The target is an ACT domain-containing protein from Planctomycetia.

Target sequence: MKIKQLSVYLQNEPGHLSSVCRMLANANIDILTLSLADTQQFGMLRLIVKDWEPAMKLLQEAGCIVKTVDVVATEIADQPGGLAYILGIIEEANLNVEYMYAFTSHVREKAILVFRFNDPDAAVDLLHEKGVNVFGSVDLYDLI

Starting binder sequence: SFQEFIDYLEERRKELEEIIKKSGEYSAELKELLEMVIDVLESGNEKEVKAMRKALERFFKAVRQ

The predicted pose of the binder on its target:
Amino acid sequence: MKIKQLSVYLQNEPGHLSSVCRMLANANIDILTLSLADTQQFGMLRLIVKDWEPAMKLLQEAGCIVKTVDVVATEIADQPGGLAYILGIIEEANLNVEYMYAFTSHVREKAILVFRFNDPDAAVDLLHEKGVNVFGSVDLYDLI
Amino acid sequence: SFQEFIDYLEERRKELEEIIKKSGEYSAELKELLEMVIDVLESGNEKEVKAMRKALERFFKAVRQ
């Protein structure tokens, strides 16, 4: 199962991030998690939101550059080395990871990993084969 | 003109591809920006093209300094 992430281009200017966040808040759009990748020239805001279609339309209408990205969300095993275990599976299979980020679920009190893979379908199949829990969008939104 | 915006985006797309090809750094963010440029060129939406042109003008201005 794959989920939709929004990627939002951010200008390297004070206030652009807060402006995007304010627009989403004013529209009552719940953000499950976000990750900011900041370069010297620009930022890339990566958002997981419940209703990604209205969020994308809102941001586009405001003049933001936004795209959808398929990502894979998985739970870190509740034991020492849980992260290393998942990364080991990915490395053994030679799956290419573009980037990853994590967040904590208040409901489960566990970390959730979000991966962007070059081949997300292969990644889902592998993780399922290895017994790793992979979230669908419905399951993930229940963690808010 | 609108065609001038399209031509600008095409030239900037090529420059981004060269930067990514020659980069010794991990550049997932540059690859995402390139993906966005390609998506805008494929859609041809006037609002998106104008927004992307502004973004690329700022990016390349910063790179040159």

All structures here were modelled, so every effect on binding is a prediction and not a measurement.

The first variant changed the binder's Glu32 to Pro and Lys47 to Arg. Glu32, in helix 2, had hydrogen-bonded to the target's Ser7 and Tyr99, rested against Met44 and formed salt bridges with Arg46 and Arg116. Lys47, in helix 3, had hydrogen-bonded to the backbone of target Glu61. The variant was predicted to bind far worse and had no reliable pose. Proline is the likelier cause, since it removes the carboxylate and disrupts helices.

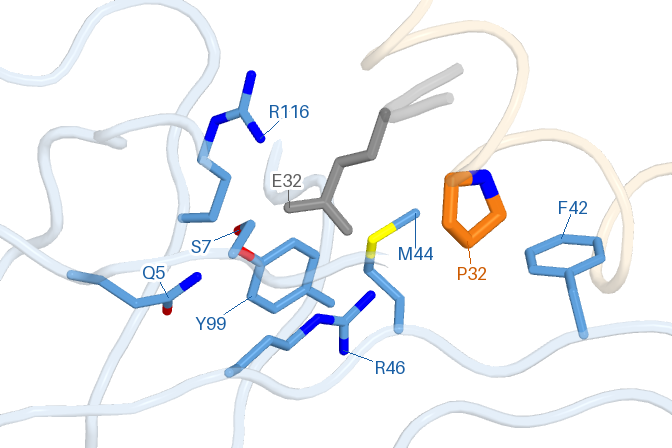
Glu32 to Pro near the target's Ser7, Arg46, Tyr99 and Arg116, with the old side chain gray, the new one orange and target residues blue. Throughout, dashed lines are the polar contacts of just the one model drawn; the text goes by what most predictions agree on, which may be fewer bonds.

Next came Asp39 to Glu and Lys50 to Arg. Asp39 had formed a salt bridge with the target's Lys67, while Lys50 had no stable contact. The modelled interface improved, and this became the working design. Glu39 kept the bridge and also packed against Lys67, Arg50 stayed free, and binder Tyr26 gained a hydrogen bond to target Glu98. The longer acid may have helped, though it was not tested alone.

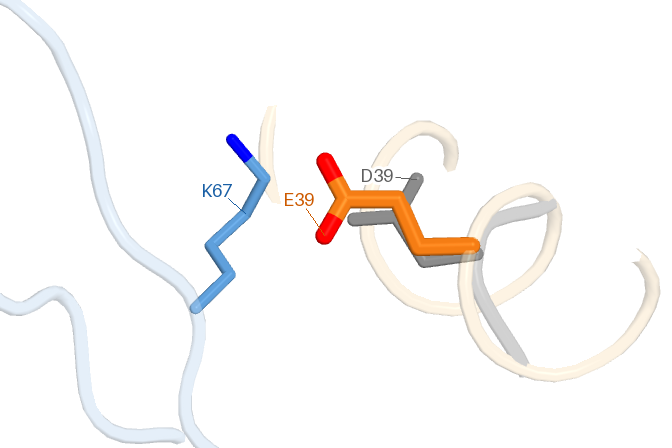
Asp39 to Glu beside the target's Lys67.

Gly24 to Thr, Leu30 to Tyr and Glu48 to Arg followed. Gly24 lay in a loop without lasting target contact, Leu30 had packed against target Phe42, and Glu48 had grazed Gln60. This variant outperformed the working design in silico and replaced it. Tyr30 stayed on Phe42 and hydrogen-bonded to target Gln41, while Thr24 and Arg48 added little contact. Binder Glu29 gained packing on target Arg46, and Tyr26 and Lys31 lost their interactions with target Glu98. A ring with a polar tip plausibly suits the Gln41 and Phe42 loop, but the credit cannot be divided.

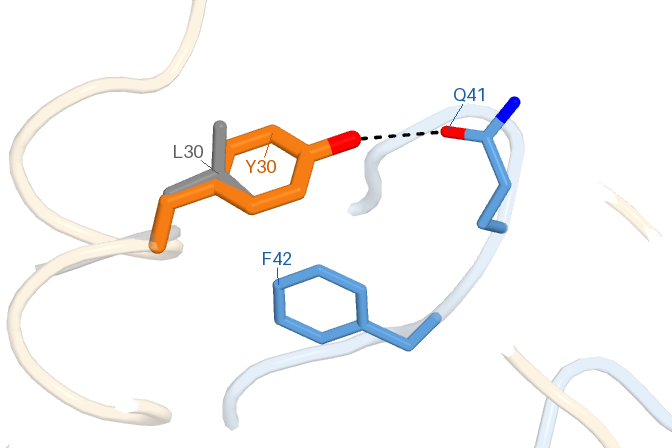
Leu30 to Tyr beside the target's Gln41 and Phe42.

Another variant combined Lys31 to Gln, Glu39 to Arg and Arg48 to Leu. Glu39 had paired with target Lys67, whereas Lys31 had only brushed Glu98, and Arg48 Gln60 and Val66. The modelled interface deteriorated sharply. Gln31 and Leu48 made no stable contact, and Arg39 merely skimmed the target's Met56, Lys67 and Thr68. Placing a positive charge beside that lysine probably replaced attraction with repulsion.

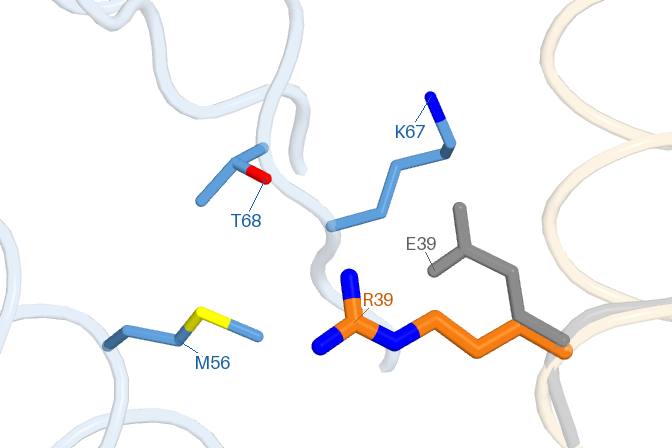
Glu39 to Arg near the target's Met56, Lys67 and Thr68.

Tyr26 to Ser, Glu39 to Asn and Ala55 to Met were tried together. The old residues had packed against the target's Thr39, Lys67 and Tyr9, respectively. Predicted binding was much worse. Ser26 lost its contact, Asn39 touched Lys67 without a salt bridge, and Met55 reached Ile65 as well as Tyr9. The binder's bridges from Glu32 to Arg116 and from Glu35 to Lys67 also vanished. The larger methionine may have nudged the helices out of place.

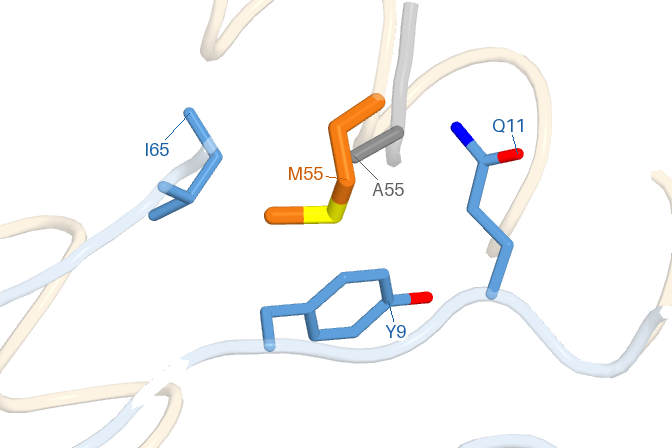
Ala55 to Met near the target's Tyr9, Gln11 and Ile65.

The next edits were Met36 to Trp and Ala55 to Ser. Met36 had nestled among the target's Ser7, Val8, Tyr9, Met44, Ile65 and Lys67, and Ala55 had lain against Tyr9. The variant underperformed badly in silico, with no dependable placement on the target. A rigid indole probably cannot fit where flexible methionine did, although the polar serine may have contributed.

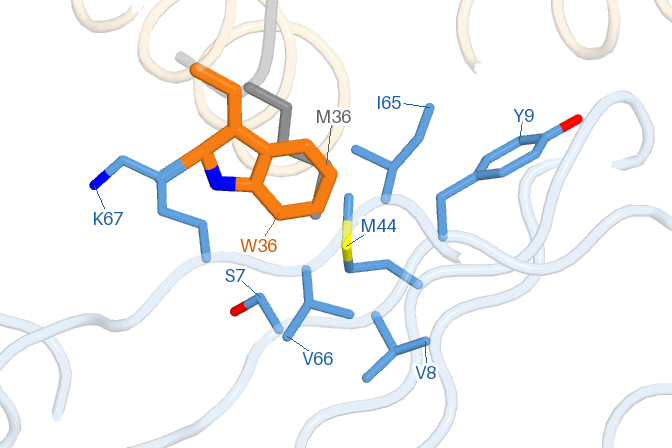
Met36 to Trp among the target's Ser7, Tyr9, Met44, Ile65 and Lys67.

Met36 to Ala was then combined with Arg48 to Asn and Arg58 to Gln. Met36 had occupied that same patch of the target's sheet, Arg48 had been peripheral, and Arg58 had packed on target Gln11 and paired with Glu13. This variant was predicted to bind far worse. Ala36 only grazed Ile65 and Lys67, Asn48 had no lasting contact, and Gln58 scarcely reached Gln11 and Glu13. Lost nonpolar packing and a lost charge pair could both account for it.

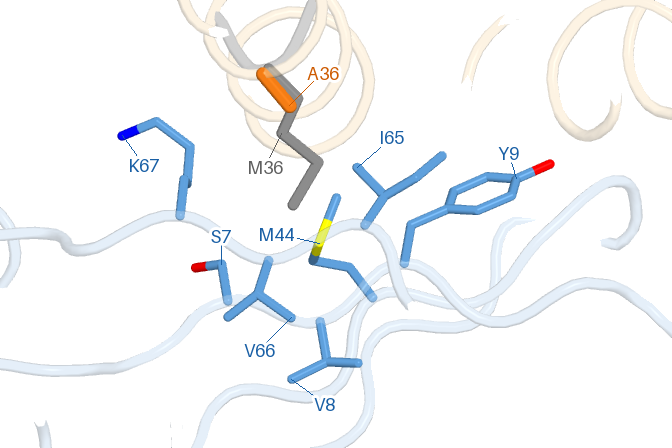
Met36 to Ala among the target's Ser7, Tyr9, Met44, Ile65 and Lys67.

Leu33 to Phe, Glu35 to Val and Met52 to Ile came next. Leu33 had sat against the target's Tyr9 and Phe42, Glu35 had bridged to Lys67 and Arg116, and Met52 had covered Ile65. The modelled interface deteriorated severely, leaving no trustworthy pose. Phenylalanine may have crowded the target's rings, valine cannot form salt bridges, and both valine and isoleucine are less suited to helices than the residues they replaced.

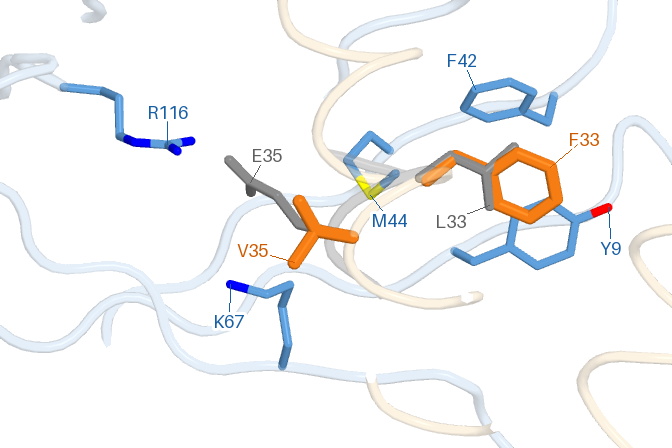
Leu33 to Phe and Glu35 to Val near the target's Tyr9, Phe42, Lys67 and Arg116.

One variant made the edits Tyr26 to Trp, Leu33 to Phe and Met36 to Trp. Tyr26 had touched target Thr39, while Leu33 and Met36 had packed side by side on Tyr9 and nearby residues. It fell far short of the working design in silico, and its position on the target was unresolved. As in the earlier variants containing Phe33 or Trp36, excess bulk is a reasonable suspect.

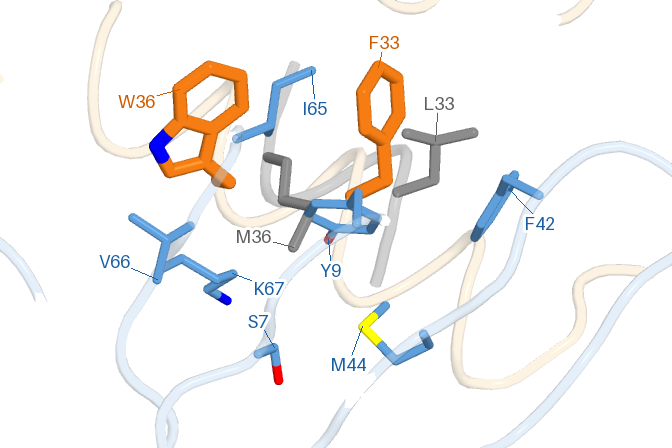
Met36 to Trp and Leu33 to Phe near the target's Tyr9, Phe42, Met44 and Ile65.

Tyr26 to Leu was paired with Ala51 to Trp. Tyr26 had rested on target Thr39, and Ala51 had lightly touched Gly63 and Ile65. The pair was predicted to bind worse. Trp51 packed against Gly63, and Leu26 lost Thr39, which binder Tyr30 picked up. Either the missing tyrosine or the bulky tryptophan could have been responsible.

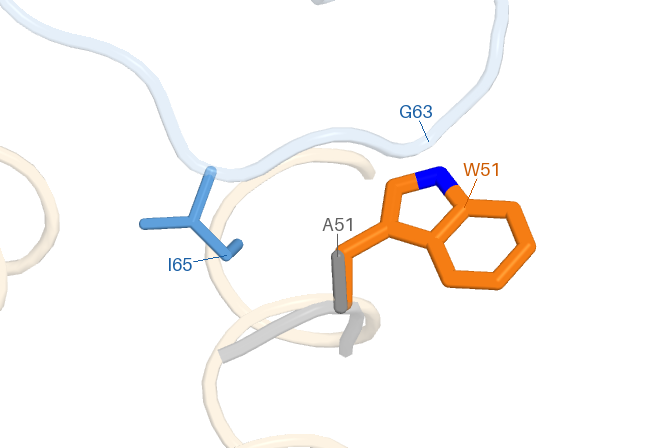
Ala51 to Trp near the target's Gly63 and Ile65.

The following variant carried Leu33 to Ala, Ala51 to Gly and Arg58 to Phe. Leu33 had contacted the target's Tyr9 and Phe42, Ala51 had been marginal, and Arg58 had engaged Gln11 and Glu13. The modelled interface deteriorated greatly. Ala33 kept only Phe42, Phe58 moved onto Gln41, and the Gly51 backbone hydrogen-bonded to Gln11. Binder Lys47 also lost its bond to target Glu61. These rearrangements suggest that the binder shifted as nonpolar packing and the Glu13 bridge were lost.

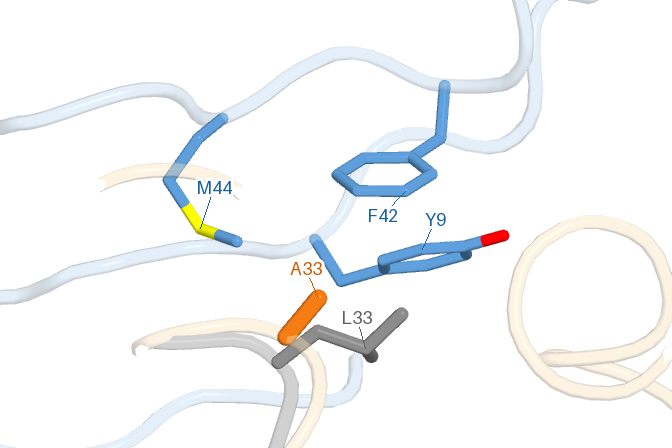
Leu33 to Ala near the target's Tyr9, Phe42 and Met44.

Glu32 to Leu, Glu35 to Leu and Met52 to Ala were made together. Between them, the glutamates had paired with the target's Arg46, Lys67 and Arg116, and Met52 had packed on Ile65. Predicted binding was far worse, and no convincing pose emerged. Leucine is comfortable in helices, so the likelier problem was leaving basic target residues without partners, perhaps compounded by the smaller residue at 52.

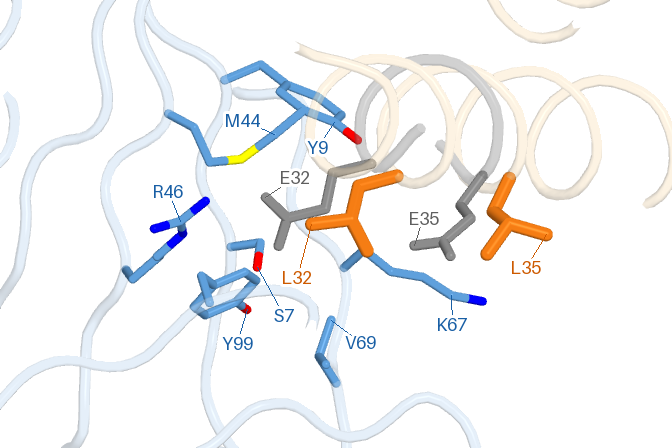
Glu32 to Leu and Glu35 to Leu near the target's Ser7, Arg46, Lys67 and Tyr99.

Glu39 to Asp was then tested with Lys47 to Ile. Glu39 had bridged to target Lys67, and Lys47 had bonded to the backbone of Glu61. The variant performed about the same in silico, and the working design was retained. Asp39 still packed on Lys67, but neither it nor binder Glu35 formed a salt bridge there, and Ile47 had no stable contact. These interactions therefore seem dispensable, which cautions against crediting the earlier gain to Glu39 alone.

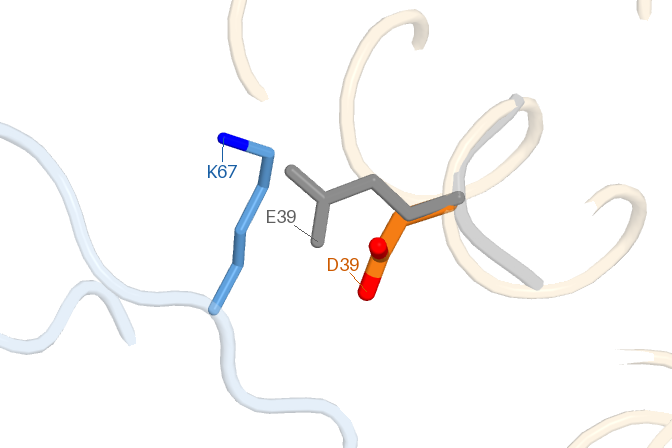
Glu39 to Asp beside the target's Lys67.

Ser27 to Ile, Ala51 to Lys and Val63 to Leu made up the next variant. Ser27 had no lasting contact, Ala51 had brushed the target's Gly63 and Ile65, and Val63 had packed on Gln41. It was predicted to bind better and became the working design. Lys51 packed against Gly63, Leu63 stayed on Gln41, Ile27 remained free, and binder Tyr30 lost its hydrogen bond to Gln41. The contacts do not clearly explain the gain, especially as Trp51 had also reached Gly63. Leucine's greater preference for helices may have helped.

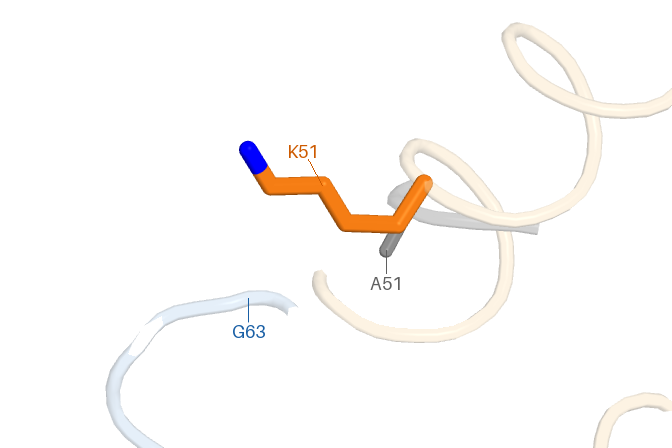
Ala51 to Lys beside the target's Gly63.

Glu17 to Lys, Tyr26 to Pro and Arg48 to Gln followed. Glu17, in helix 1, had no stable contact, Tyr26 had packed on target Thr39, and Arg48 had grazed Gln60 and Val66. The variant underperformed in silico. Lys17 and Pro26 made no lasting contact, and Gln48 only brushed Gln60. Binder Tyr30 regained its bond to Gln41, but Ala55 lost a backbone hydrogen bond to target Tyr9. Removing the Tyr26 ring may again have mattered.

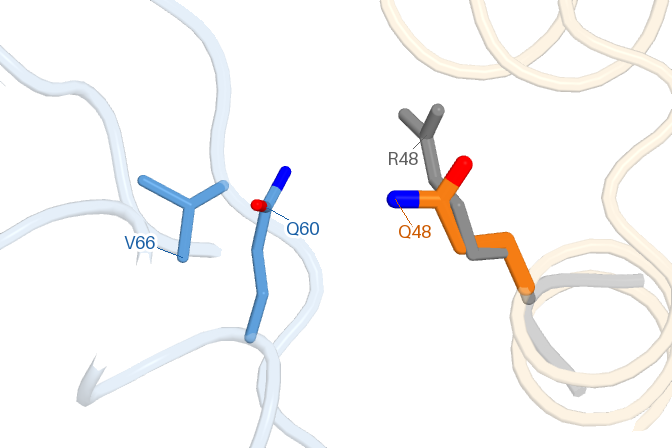
Arg48 to Gln near the target's Gln60 and Val66.

Glu42 to Lys and Asn45 to Asp altered the end of helix 2 and the following loop, where neither residue had held a target contact. The modelled interface deteriorated. The new residues were equally free, yet binder Lys47 and Ala55 lost their hydrogen bonds to the target's Glu61 and Tyr9. The effect was presumably indirect, perhaps through the placement of helix 3.

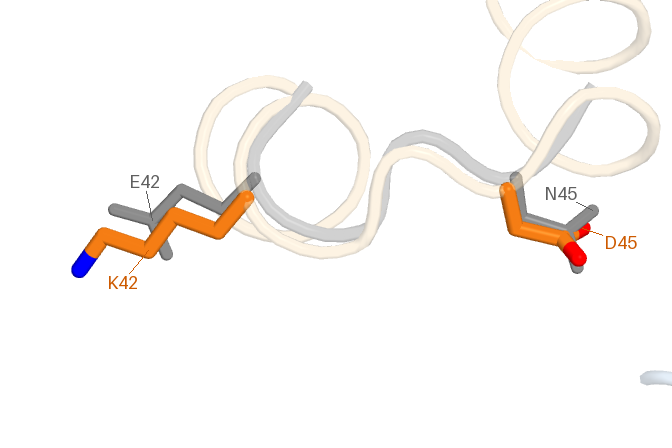
Glu42 to Lys and Asn45 to Asp, with no target residue close enough to be drawn.

Tyr26 to Leu was combined with Glu29 to Asp and Lys47 to Glu. Tyr26 had touched target Thr39, and Lys47 had bonded to Glu61. Glu29 had lain along the target's Ala37, Thr39 and Phe42 while pairing with Arg46. The variant was predicted to bind much worse and had no reliable pose. Aspartate may be too short to do both jobs, and Glu47 may have been repelled by Glu61.

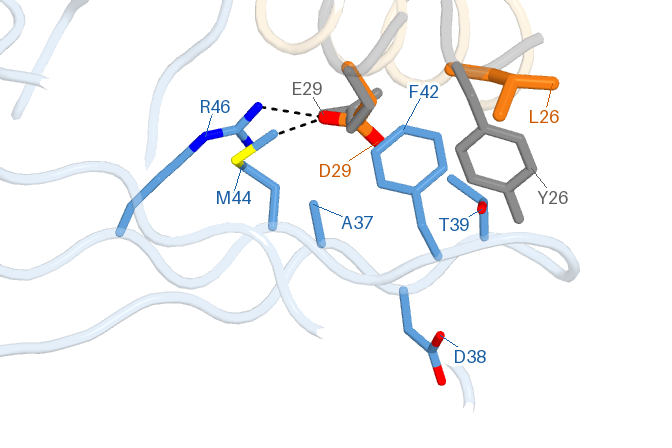
Glu29 to Asp and Tyr26 to Leu near the target's Ala37, Thr39, Phe42 and Arg46.

The best design was the working design carrying Gly24 to Thr, Ser27 to Ile, Leu30 to Tyr, Asp39 to Glu, Glu48 to Arg, Lys50 to Arg, Ala51 to Lys and Val63 to Leu. It had a confidently modelled interface and was predicted to bind far better than the start.

Final binder sequence: SFQEFIDYLEERRKELEEIIKKSTEYIAEYKELLEMVIEVLESGNEKRVRKMRKALERFFKALRQ

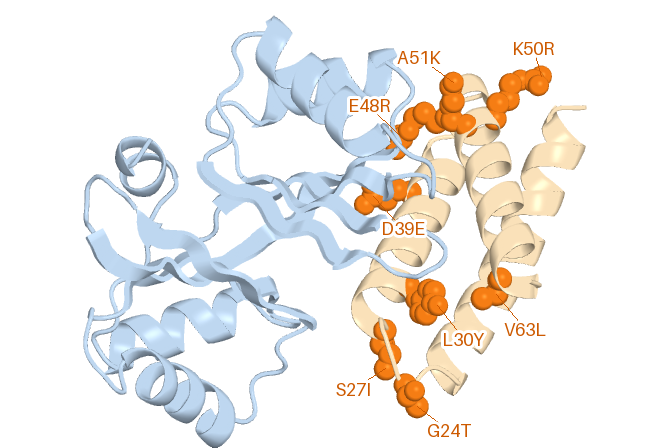
The whole final complex, with the target pale blue, the binder pale orange and side chains that differ from the start as orange spheres.

For this target, the predictions favor a binder whose helix 2 presents medium-sized nonpolar residues flanked by acids. Met36 fits the sheet around the target's Tyr9, Met44 and Ile65, and Leu33 sits against Tyr9 and Phe42. Glu29, Glu32 and Glu35 meet the target's Arg46, Arg116 and Lys67, with Glu32 also bonding to Ser7 and Tyr99. Either acid appears acceptable at binder position 39. Tyrosines at 26 and 30 cover the target's loop around Thr39 and Phe42.

On helix 3, the predictions favor a small Ala55 against target Tyr9, Met52 on Ile65 and a positive Arg58 by Gln11 and Glu13, with Phe59, Ala62 and Leu63 around Gln41. Lysine is accommodated at binder position 51, while the Lys47 hydrogen bond seems optional.

The predictions argue against aromatic bulk or alanine at binder positions 33 and 36, removing or shortening the central glutamates, placing a positive charge by target Lys67, and replacing Tyr26. Even residues outside the interface may matter. Since every variant combined edits, these preferences are inferences about individual positions.